An arginine jutting from a helix, flanked by more arginines in the same helix and in the loop before it, gives this target surface its character. Arginine offers a partner both a positively charged tip and a long hydrocarbon stem. The target is an I78 family peptidase inhibitor from Sphingomonas, possibly a single domain of it, and the binder is a 120-residue nanobody.

Target sequence: MLWLLVLAAMPQEEVGPQEDAGVCAAGQAEVLVGERYRRGVPTRAKRLSGARTVRVMWPGQMVTMDFREDRINVRVDYRRRIVAVRCG

Starting binder: QVQLQESGGGSVQAGGSLRLSCVASGSIISDFDMDWYRQAPGKQRELVAGILSSGKTFYGDFVKGRFTISRDNAKNTVYLQMDSLKPEDTAVYYCAAEEDLYEDEGKDYWGHGTQVTVSS

Every structure and binding effect described here is a model prediction, and none is an experimental finding. Numbering runs sequentially along each chain, without an antibody scheme. Each trial makes one or more replacements in the current lead, the best design so far. At first this is the starting binder, whose position on the target is uncertain.

Trial 1 makes D33→Q in CDR1 and K56→T in CDR2. With these installed, the nanobody is predicted to be an inferior binder. Each replacement removes a charge, one negative and one positive. Neither design docks reliably, so the loss cannot be traced to a contact.

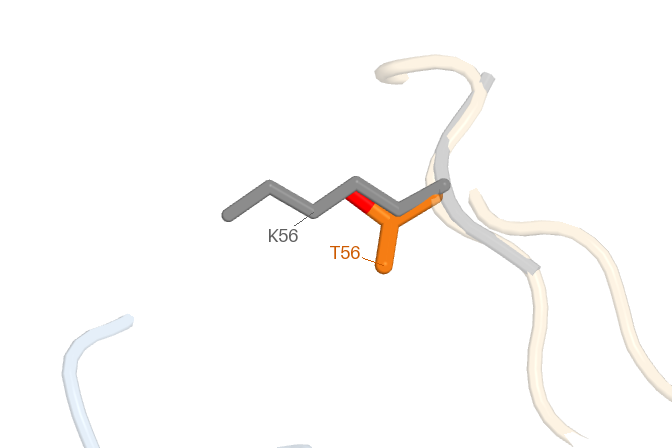
K56→T, with no target residue close enough to draw; in the close-ups, old side chains are gray, new ones orange and target residues blue. Each close-up shows one of several predicted models, with close polar atoms joined by dashes; the text goes by what most predictions agree on, which may be fewer bonds.

Trial 2 tests K56→R alone, which is expected to make binding weaker. The positive charge stays, but a compact amine becomes a broad, flat guanidinium group. The binding mode remains uncertain, and we learn only that even a conservative replacement can carry a cost.

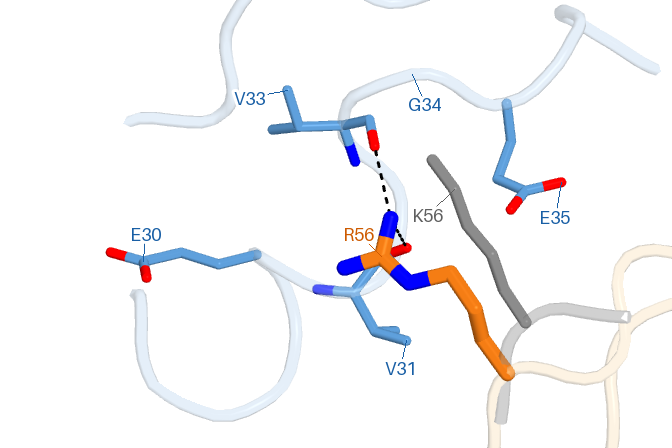
K56→R, with target E30, V31, V33, G34 and E35.

Trial 3 combines L52→Y and S53→D in CDR2 with D104→V in CDR3. The variant is predicted to bind less tightly than the current lead. CDR2 gains a ring and an acid while CDR3 loses an acid, but there are no dependable contacts to show which matters.

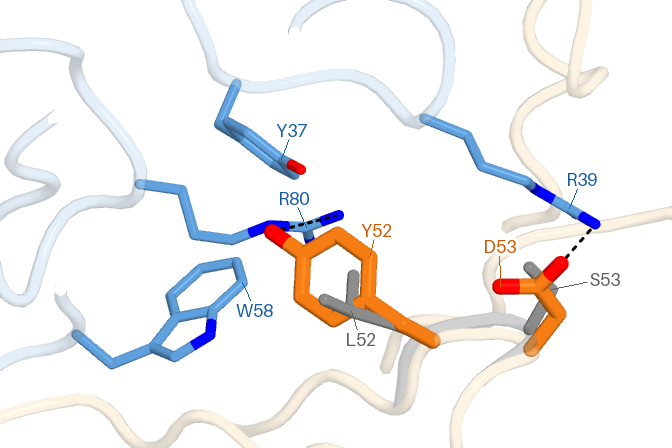
L52→Y and S53→D, with target Y37, R39, W58 and R80.

Trial 4 brings together L52→E in CDR2 and G106→V and D108→N in CDR3. This binder underperforms the current lead in the prediction. A new acid might seem a natural match for an arginine-rich surface, yet this combination gives no settled complex, and the cause of the loss is unclear.

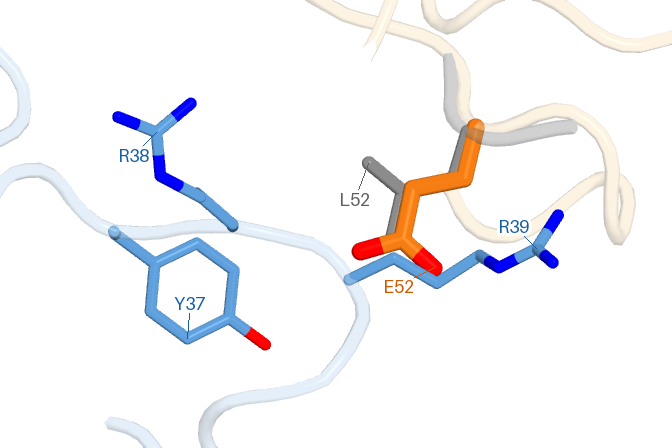
L52→E, with target Y37, R38 and R39.

Trial 5 pairs L52→Y with D108→T. With both in place, the nanobody is expected to prove a poorer binder, again without a reliable placement. Every variant lacking the binder's L52 has now lost ground. That hints at a preference for leucine, although other replacements came along each time.

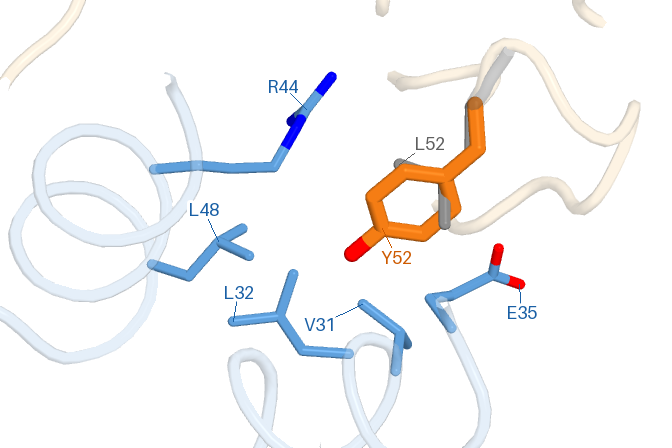
L52→Y, with target V31, L32, E35, R44 and L48.

Trial 6 makes D33→M and D35→S in CDR1 and K107→D in CDR3. Adding these should weaken predicted binding. CDR1 gives up two acids, which could plausibly hurt against a basic surface, but the docking is too uncertain to confirm it.

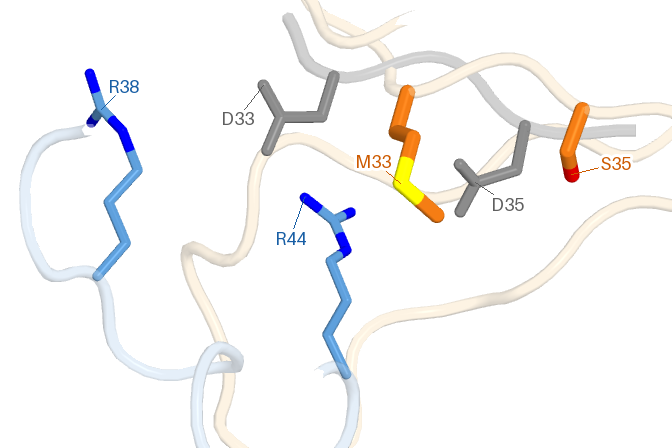
D33→M and D35→S, with target R38 and R44.

Trial 7 tests E103→Y in CDR3. The variant is predicted to bind about as well as the current lead. Trading an acid for an aromatic ring makes little difference in this unsettled complex, and the starting binder stays in the lead.

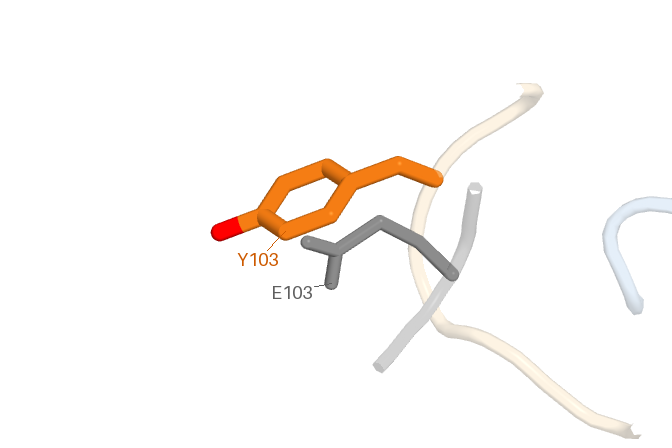
E103→Y, with no target residue close enough to draw.

Trial 8 makes D100→V and D108→L, both in CDR3. The binder with this pair outbinds the current lead in the model, and both replacements are carried forward. A definite binding mode now appears, with the binder's V100 against target R38 and its L108 against target R47. Notice that two acids have gone, although both partners are arginines. A likely reading is that these positions benefit from covering the nonpolar parts of arginine, though the two replacements share the credit.

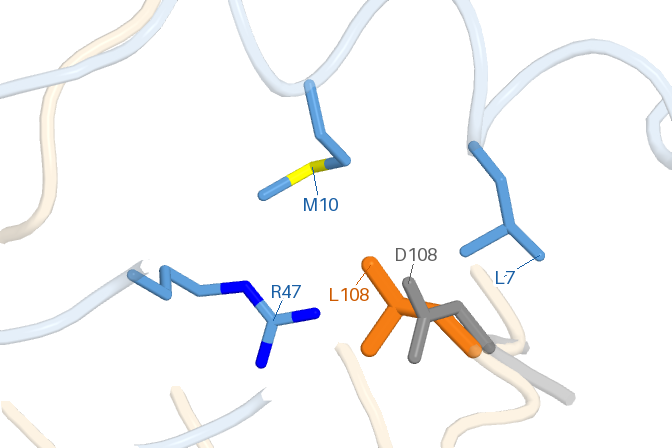
D108→L, with target L7, M10 and R47.

Trial 9 makes S54→P in CDR2 and L108→M in CDR3. With these installed, the nanobody is predicted to be a far inferior binder, and it no longer docks reliably. In the current lead, S54 donates a hydrogen bond to target E35. Proline has no donor and also constrains the loop, while methionine offers target R47 a more flexible partner than leucine. Either could contribute.

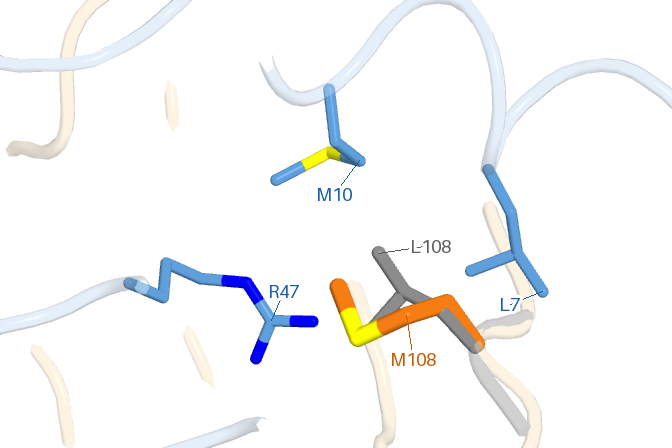
L108→M laid onto the earlier pose, with target L7, M10 and R47.

Trial 10 combines D33→Q with G106→V, and is expected to make binding much weaker. The binder's D33 lies against target R44 and forms a salt bridge with it, which neutral glutamine cannot do. G106 only grazes target G40 and T43, so valine adds bulk close to the target. The defined binding mode disappears. The lost salt bridge is a plausible cause, but it is not tested alone.

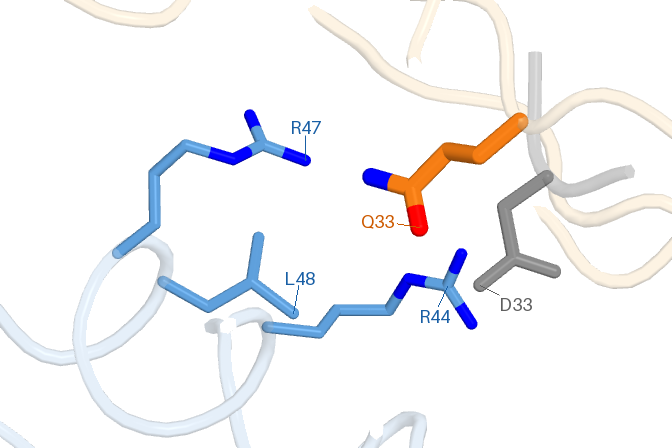
D33→Q, with target R44, R47 and L48.

Trial 11 makes F58→L in CDR2 with L101→I and G106→T in CDR3. The variant is predicted to bind far more tightly than the current lead, and all three are carried forward. Where F58 touched target V31 and L48, the smaller L58 meets Q28 and V31. T106 rests on target T43 and hydrogen-bonds to R47, using threonine's mix of nonpolar and polar surface. Position 101 makes no lasting contact before or after.

The whole binder also shifts. Its framework L47 reaches target Q28, V100 meets R39, and the backbone of E103 hydrogen-bonds to that of G40, while the binder's K56 loses its packing and salt bridge with target E35. The gain may reflect this new seating as much as any single side chain.

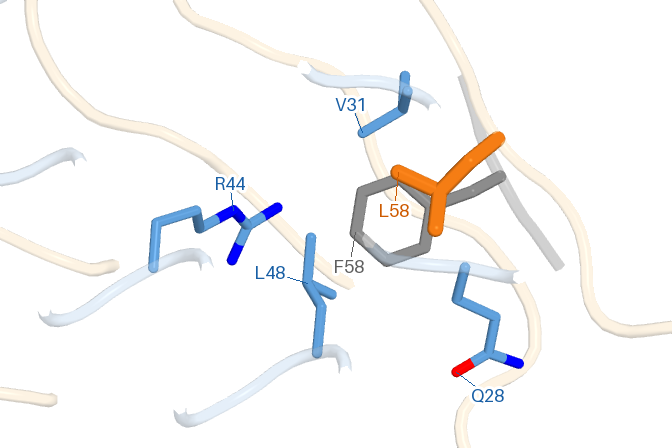
F58→L, with target Q28, V31, R44 and L48.

Trial 12 makes L58→F and D104→Q. This binder falls short of the current lead in predicted affinity. F58 keeps target Q28 and V31 and adds L48, while Q104, like D104, lies against target P42 and keeps a backbone hydrogen bond to T43. The binder's V100 and I101 even gain contacts with target G40 and R39, respectively. The contacts do not explain the loss, and more of them need not mean a better design.

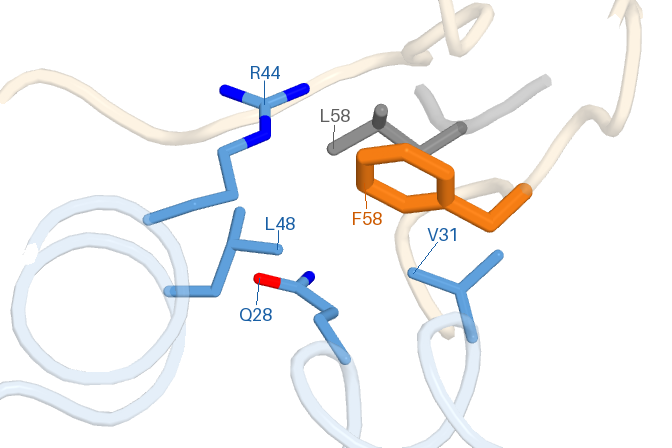
L58→F, with target Q28, V31, R44 and L48.

Trial 13 pairs S53→T with L108→W. With these installed, the nanobody is expected to prove a much poorer binder. Position 53 still only brushes target R38, and tryptophan still lies against R47. Elsewhere, the binder's L47 leaves target Q28, its D104 leaves P42, and its L58 picks up L48. The bulky indole may nudge the binder out of register, though the threonine could also be responsible.

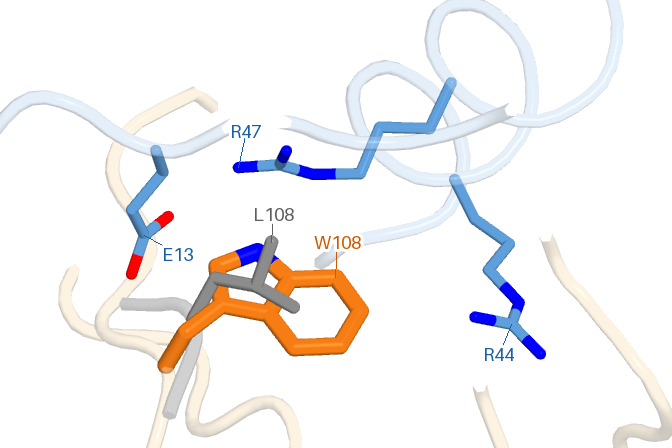
L108→W, with target E13, R44 and R47.

Trial 14 tests L58→R alone, which should make predicted binding far weaker. The new arginine hydrogen-bonds to target Q28 and touches V31 and L48, but it brings a positive charge close to target R47. The binder's D35 also loses its salt bridge to target R44, while V100 gains contact with G40. Repulsion and the broken ion pair probably outweigh the gains.

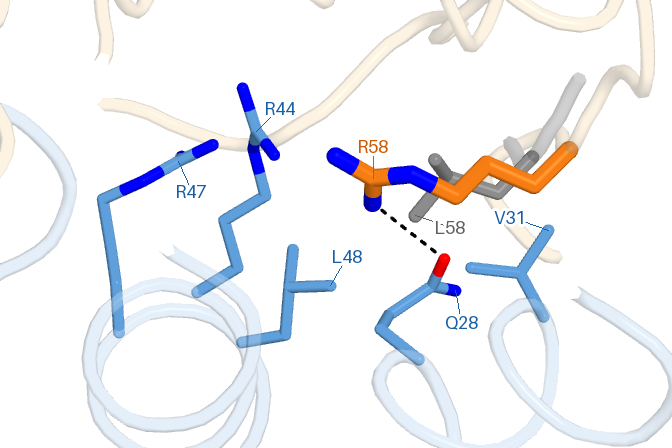
L58→R, with target Q28, V31, R44, R47 and L48.

Trial 15 tests L108→Y alone. The variant is predicted to bind more tightly than the current lead, and it takes over. Like leucine, tyrosine lies against target R47, and its flat ring may suit arginine better through stacking or cation–π attraction. Aromatic character is no guarantee, since the variant with the larger tryptophan fared poorly. The binder's V100 also gains contact with target G40, but that happened in losing variants too and is unlikely to be the explanation.

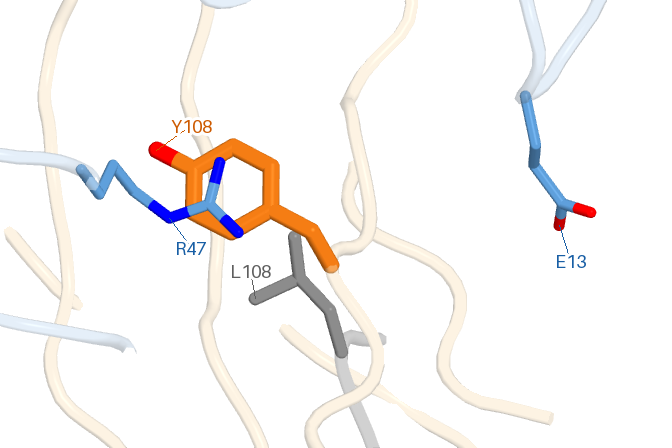
L108→Y, with target E13 and R47.

Trial 16 makes T106→G and Y108→V. The binder with this pair falls far below the current lead in predicted affinity and loses its defined placement. Glycine removes the side chain that rested on target T43, and valine offers much less surface to R47. Together they probably strip away CDR3's hold on that helix, although their shares cannot be separated.

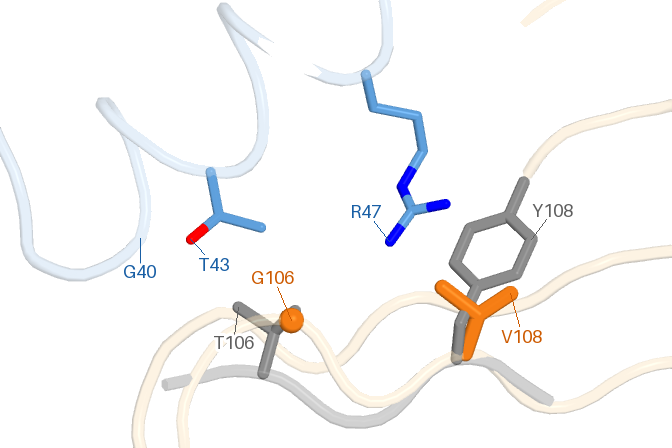
T106→G and Y108→V laid onto the earlier pose, with target G40, T43 and R47.

The best design overall is the one from trial 15. It carries F58→L, D100→V, L101→I, G106→T and D108→Y, has a confidently modelled interface, and is predicted to bind far better than the starting binder.

Final binder: QVQLQESGGGSVQAGGSLRLSCVASGSIISDFDMDWYRQAPGKQRELVAGILSSGKTLYGDFVKGRFTISRDNAKNTVYLQMDSLKPEDTAVYYCAAEEVIYEDETKYYWGHGTQVTVSS

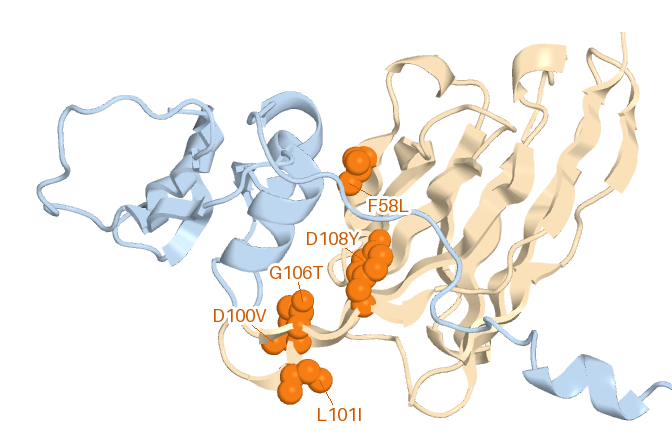
The whole final complex, with the target pale blue, the binder pale orange and the side chains that differ from the start as orange spheres.

What does this target want? The predictions favor meeting its arginines in two ways. The first is charge: the binder's D33, D35 and E98 converge on target R44, with D33 also pairing with R38 and E98 with R47. The second is uncharged cover: valine at binder position 100 against target R39 and G40, threonine at 106 against T43, and tyrosine at 108 against R47, the only gain isolated by a single replacement. Between them, the binder's E103 and D104 make backbone hydrogen bonds to target G40 and T43.

Around target Q28, V31 and E35, the predictions favor leucines at binder positions 47, 52 and 58, and a hydrogen-bond donor such as S54 for E35. Lysine at 56 reaches the backbone of target V31 and V33. Several of these preferences rest on contacts or combined replacements alone.

The clearest thing to avoid is arginine at binder position 58, near target R47, and arginine at 56 also loses ground in the starting binder. With less certainty, the predictions disfavor removing the CDR1 acids, putting proline at 54, shrinking 106 and 108 together, or enlarging 108 to tryptophan. They favor acids where they can reach an arginine's tip, and well-sized uncharged side chains where the binder lies along its flank.